# Mutating a minibinder against a TusA family sulfurtransferase

The target is a sulfurtransferase TusA family protein from Sphingomonadales.

Target sequence: MNGGESLVDARGLLCPWPVLRLCRAAREMASAGAIRILADDPAAGREIAQLCVERGWKFAPDQAETDAFIVVIG

Starting binder sequence: NNNPVKLSKEEILKVVEKFLEEKGISEKKRKRVISRIRSMLESLLSSDEISEIFIFYDYNRGSVVLILIFKDGGDPVNVSIRNFILQ

Predicted complex (target, then binder):
């Protein structure tokens, strides 16, 4: 993946599991970078955004893909 | 002021139900939300990833919040019950 972007596919998982998978991916990153997370639980976007506020991470939904979110760490 | 407390699954569900009643959530919607939260708690407790679940009231969010403690020492994750009302 270009630019240090990792992919987490959490589609089919109910909250809070998408957030838990995101947290695992963040812990496993060797350096600062971006995570693209896919999640189709209607609550997932809110839960991910709240986590990003708590952790100081940047958050943006992907306007071109309804179930995709970009999280920038570091 | 309230400190996070450790409660059993059934005790957590009682606290959540009282919170939903105080928010004026209908009995029908309360049952749906409680069923969803029970399923969530069962999935968390059956996994090997979570060691403890604490509960407190977060005045900034206006919600009961669960604090999930990981076995591997990762930073805790907060789950706001209010998010389940919005869906």
């Amino acid at each position: 993946m270009n630019g240090g972007e990792s992919l987490v596919d959490a589609r089919g998982l109910l909250c809070p599991w998408p957030v838990l998978r995101l947290c695992r991916a963040a812990r496993e990153m060797a350096s600062a970078g971006a995570i693209r997370i896919l999640a189709d639980d209607p609550a997932a976007g809110r839960e991910i955004a709240q986590l990003c506020v708590e952790r100081g991470w940047k958050f943006a939904p992907d306007q071109a893909e309804t179930d995709a979110f970009i999280v920038v760490i570091g | 002021n309230n400190n996070p407390v450790k409660l059993s699954k059934e005790e957590i569900l009682k606290v959540v139900e009282k919170f939903l009643e105080e928010k004026g959530i209908s009995e029908k919607k309360r049952k749906r939300v409680i069923s969803r939260i029970r399923s969530m708690l069962e999935s968390l407790l059956s996994s090997d990833e979570i060691s403890e679940i604490f509960i407190f009231y977060d005045y900034n969010r206006g919600s009961v919040v669960l604090i999930l403690i990981f076995k591997d020492g990762g930073d805790p994750v907060n789950v706001s019950i209010r998010n389940f009302i919005l869906q």

All structures and effects on binding here are computed estimates, untested by experiment.

1. Is the binder mutant E49M/D72L an upgrade? Prediction: No, a large downgrade. In the starting design, loop residues E49 and D72 form salt bridges with the target's R24 and R27, respectively. The mutant has no reliable pose, plausibly because greasy side chains cannot pair with these arginines. The starting design remains the current lead.

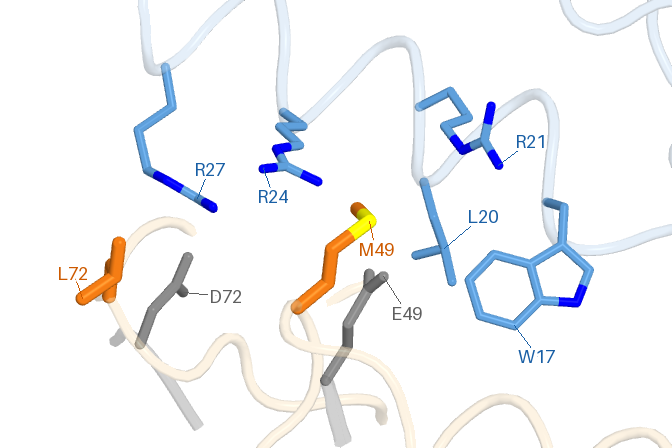
E49M/D72L near target W17, L20, R21, R24 and R27, with old side chains gray, new ones orange and target residues blue. In every panel, a dashed line is a polar contact in that particular model; some don't hold up in repeat predictions, and the text doesn't count them.

2. What is the expected effect of I67L/F70L? Prediction: Greatly enhanced binding. On strand 2, position 67 has no lasting target contact either way, while F70 rests against target L20 and L70 only grazes L20 and R27. Binder M40 and F84 gain packing on target C15, and S80 hydrogen-bonds to Q50, though D75 loses its backbone bond to R55. The binder may seat better overall, but neither mutation can be credited alone. This becomes the current lead.

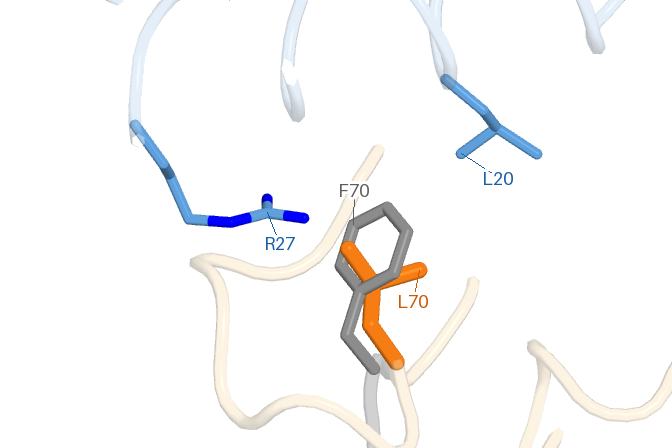
F70L beside target L20 and R27.

3. Does E22K/S80N make the binder less sticky toward the target? Prediction: No, about equally sticky. Position 22, on helix 1, stays clear of the target despite its charge reversal. On strand 3, asparagine keeps serine's hydrogen bond to target Q50, suggesting either small polar residue serves. Neither mutation is kept.

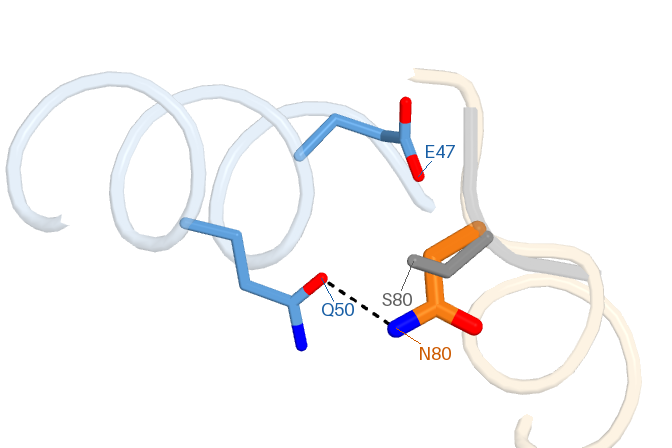
S80N beside target E47 and Q50.

4. Is D75T/V77I an improvement? Prediction: No, a step down. Loop residue D75 only brushes target R55, whereas T75 packs against it and makes a backbone hydrogen bond. On strand 3, the larger I77 trades valine's contact with target L20 for V19 and C23, and binder E49 loses its packing on W17. That rearrangement may outweigh the gains. The lead stands.

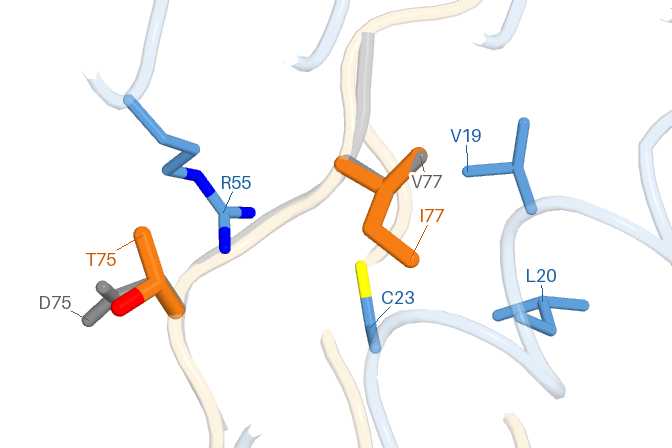
V77I/D75T with target V19, L20, C23 and R55.

5. How should E49A/D75S affect binding? Prediction: It should diminish it. In the current lead, E49 lies against target W17 and forms a salt bridge with R21. Alanine keeps only the packing, and binder F84 leaves target A43. S75 adds a backbone bond to R55, which apparently cannot compensate. Both mutations are dropped.

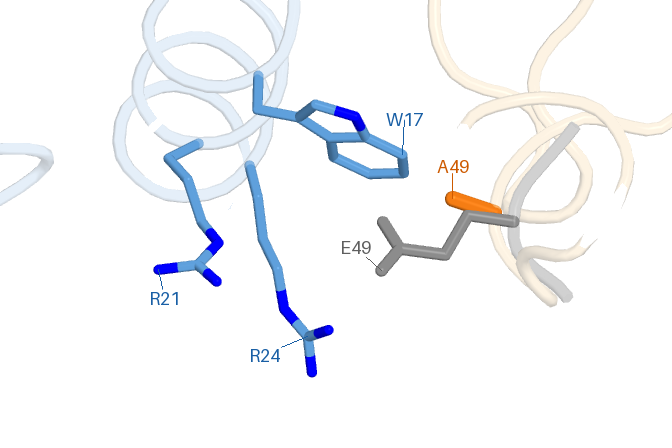
E49A near target W17, R21 and R24.

6. Does I50Y/P76D cost the binder any grip? Prediction: Yes, a great deal. Before mutation, loop residue I50 skims target L20, and the backbone of P76 hydrogen-bonds to R55. Afterward, no dependable pose emerges. Tyrosine may be too bulky, or losing proline may loosen the loop. The lead is unchanged.

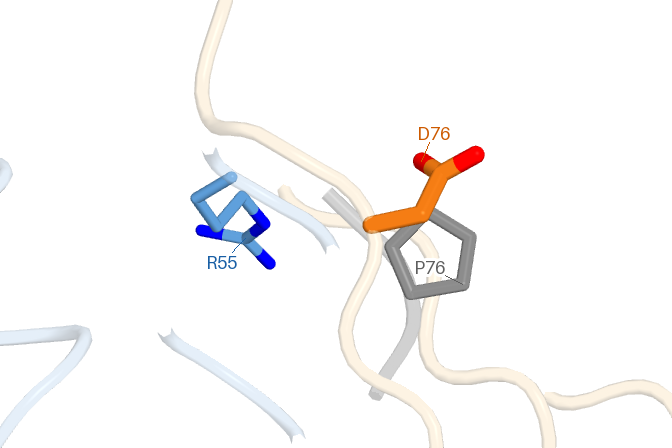
P76D beside target R55.

7. Is R36L/G74N an upgrade? Prediction: No, a downgrade. On helix 2, R36 forms a salt bridge with target D41 and hydrogen-bonds to the backbone of C15; leucine does neither. Loop residue G74 hardly meets target R27, while N74 packs against C23 and R27 and bonds to C23's backbone. Binder S80, N83 and F84 lose contacts with target Q50, R46 and A43, so gains at one edge may cost the other. The mutant is set aside.

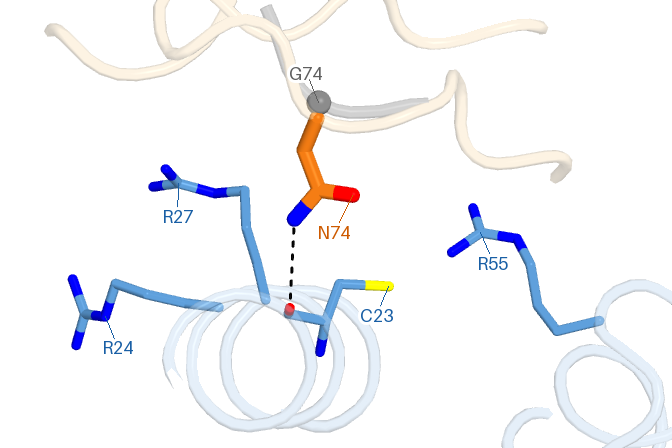
G74N among target C23, R24, R27 and R55.

8. What should L68N/L70I do to binding? Prediction: Diminish it sharply. These strand 2 leucines face a largely nonpolar patch, with L68 against target P16 and L70 just reaching L20 and R27. The mutant cannot be placed with confidence. Burying a polar asparagine is a likely penalty, although isoleucine's different branching could contribute. Both leucines stay.

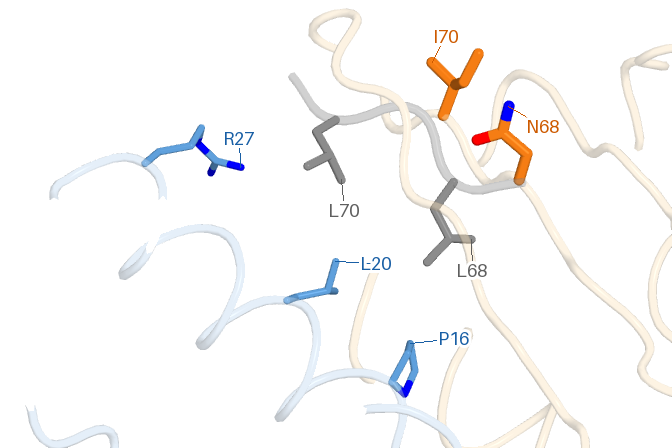
L68N/L70I, overlaid on the earlier design's pose, with target P16, L20 and R27.

9. Is the binder less sticky with E49L/G74P? Prediction: Yes, much less. L49 retains packing on target W17 but cannot make glutamate's salt bridge to R21. P74, like glycine, scarcely reaches target R27, and nearby D72 loses its salt bridge to that arginine, perhaps because proline constrains the loop. The lead holds.

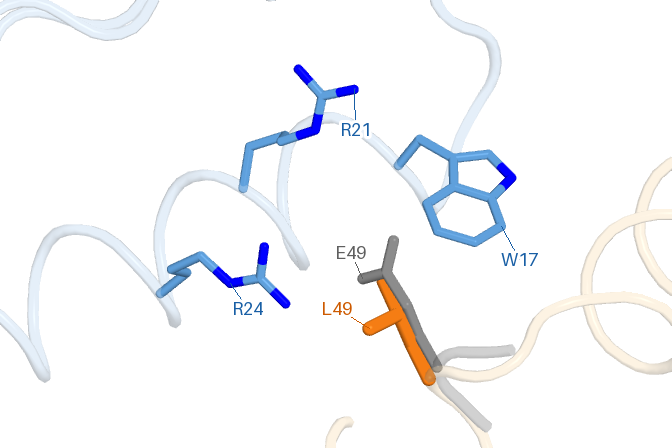
E49L near target W17, R21 and R24.

10. Does E49Y/S80I improve on the current lead? Prediction: No, it falls behind. Y49 packs against target L20 and R24, giving up glutamate's contacts with W17 and R21. I80 touches target Q50 but lacks serine's hydrogen-bonding hydroxyl. Binder M40 and F84 also leave target C15. Added packing around L20 seems a poor exchange, and neither mutation is retained.

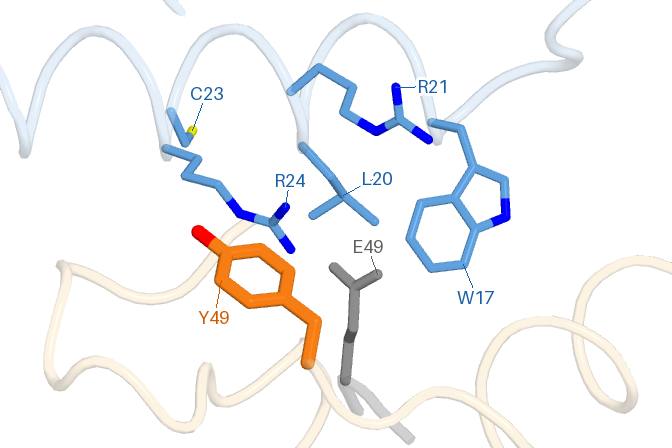
E49Y with target W17, L20, R21, C23 and R24.

11. What effect is expected from N2S/R36A? Prediction: Enhanced binding. Position 2, in the N-terminal loop, has no stable target contact before or after. Alanine gives up R36's bonds to target D41 and C15, while S80 and N83 also lose hydrogen bonds. Binder Q87 gains packing on target A43, but the contacts do not really explain the improvement. This becomes the current lead.

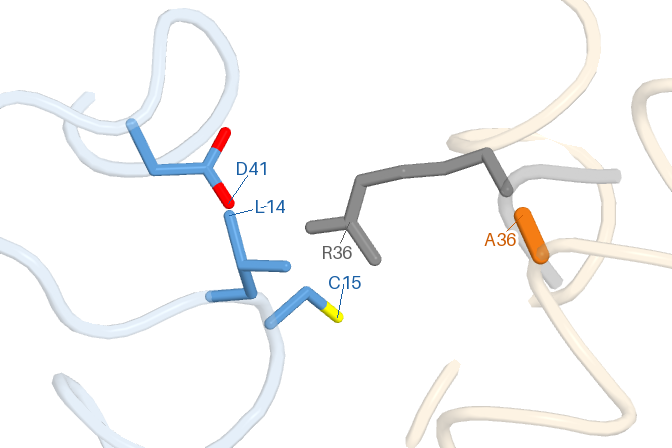
R36A near target L14, C15 and D41.

12. Does F84Y/Q87N make the binder less sticky? Prediction: Yes, less sticky. In the C-terminal loop, F84's packing on target C15 gives way to a hydrogen bond from tyrosine to C15's backbone. The shorter N87 loses glutamine's contact with target A43 and only grazes R46. Lost packing may be responsible, even though binder N83 regains its backbone bond to R46. The lead stays.

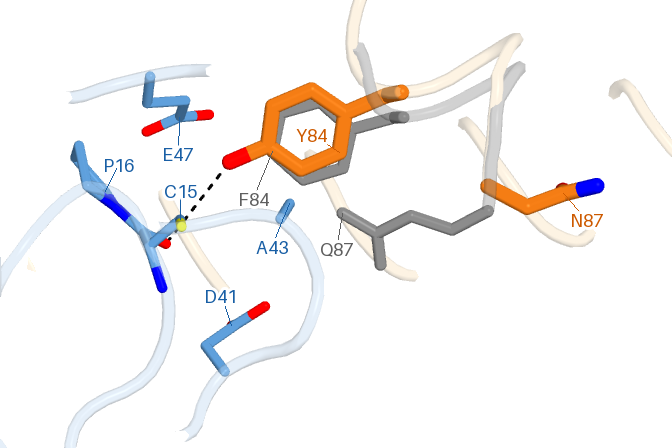
F84Y/Q87N with target C15, P16, D41, A43 and E47.

13. Is L68F/N78H an upgrade? Prediction: No, a large downgrade. L68 now only lightly touches target P16 and L20, and F68 packs against P16. On strand 3, N78 lies against target E54 and hydrogen-bonds to it, whereas histidine hardly reaches it. The lost bond or crowding by the rings could be the cause. Neither mutation is adopted.

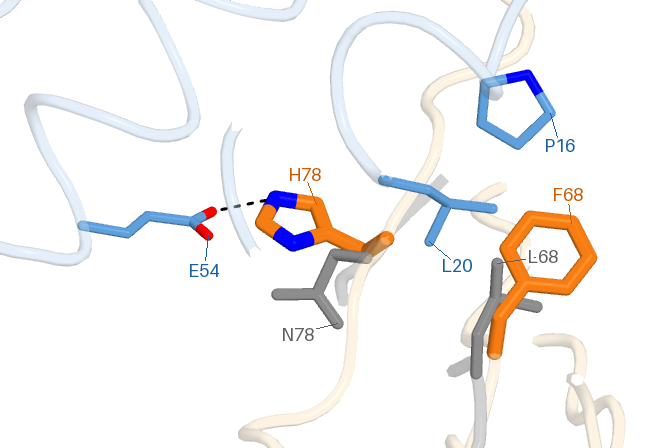
N78H/L68F with target P16, L20 and E54.

14. How is D72E/F84L expected to affect binding? Prediction: Essentially no effect. The longer E72 keeps the salt bridge to target R27 and also reaches R24, while L84 packs on target C15 as phenylalanine does. Each preserves its position's chemistry, and the extra contacts bring no evident benefit. The lead is retained.

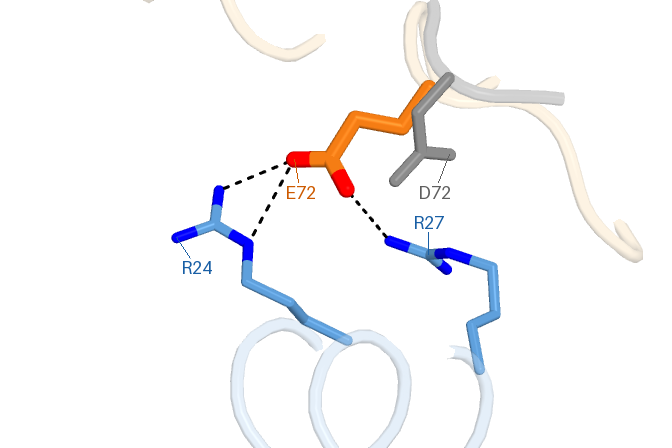
D72E beside target R24 and R27.

15. Does S47E/E49Q loosen the binder's hold? Prediction: Yes, greatly. Loop position 47 packs on target W17 as either residue. E49 touches W17 and pairs with target R21 and R24, but neutral Q49 merely brushes W17 and R24. Glutamine's similar size suggests that charge matters, and an acid at 47 does not take over the salt bridges. The lead is unchanged.

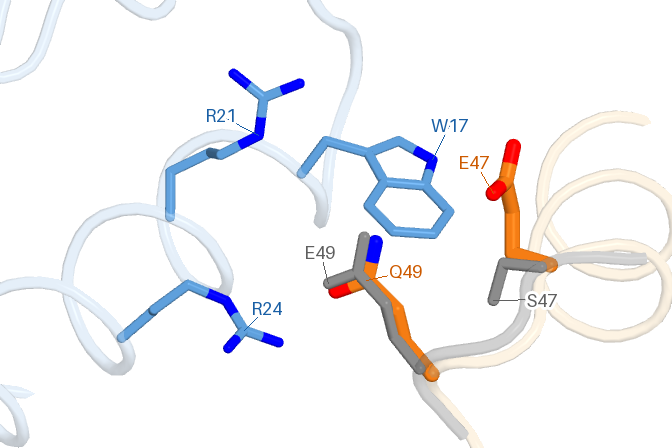
E49Q/S47E near target W17, R21 and R24.

16. Is A36R/F84Q an upgrade? Prediction: Yes, an upgrade. Where A36 has no lasting contact, arginine restores the salt bridge to target D41. Q84 keeps phenylalanine's packing on target C15 and adds a hydrogen bond to E47. The backbones of binder N83 and I85 bond to target R46, though L86 leaves R46 and Q87 leaves A43. Glutamine seems suited to this partly polar site, but its contribution is not isolated. This becomes the current lead.

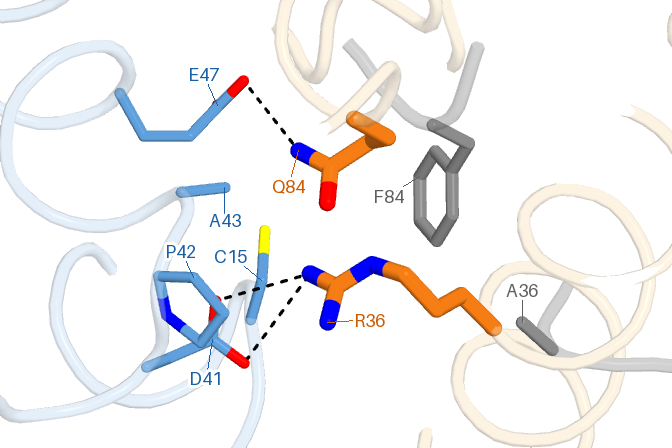
F84Q/A36R with target C15, D41, P42, A43 and E47.

Mutant 16 is the best design overall. It differs from the start by N2S/I67L/F70L/F84Q, has a confidently modeled interface and is predicted to bind far better.

Final binder sequence: NSNPVKLSKEEILKVVEKFLEEKGISEKKRKRVISRIRSMLESLLSSDEISEIFIFYDYNRGSVVLLLILKDGGDPVNVSIRNQILQ

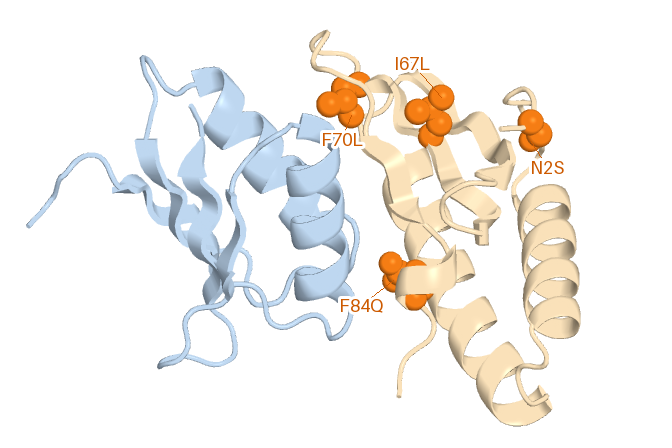
The final complex, with the target pale blue, the binder pale orange and side chains that differ from the start as orange spheres.

The predictions favor a nonpolar center ringed by matched polar partners, though paired mutations leave individual contributions uncertain. Binder M40, L44, L68, V77 and V79 cover target C15, P16, W17 and L20, with S43 and S47 also meeting W17. Leucine is favored at 68 and, alongside L67, at 70. Acids at 49 and 72 suit the target's R21, R24 and R27: every mutant replacing E49 falls behind, while aspartate and glutamate both appear acceptable at 72.

Across the interface, binder R61 and N78 engage target E54, a small polar residue at 80 meets Q50, and N83, Q84 and the I85 backbone bond around R46 and E47. R36 complements target D41 but appears dispensable. The predictions discourage neutralizing the interface acids, placing polar or aromatic residues at 68, and altering binder positions 74 to 76, where even added contacts accompany weaker modeled binding.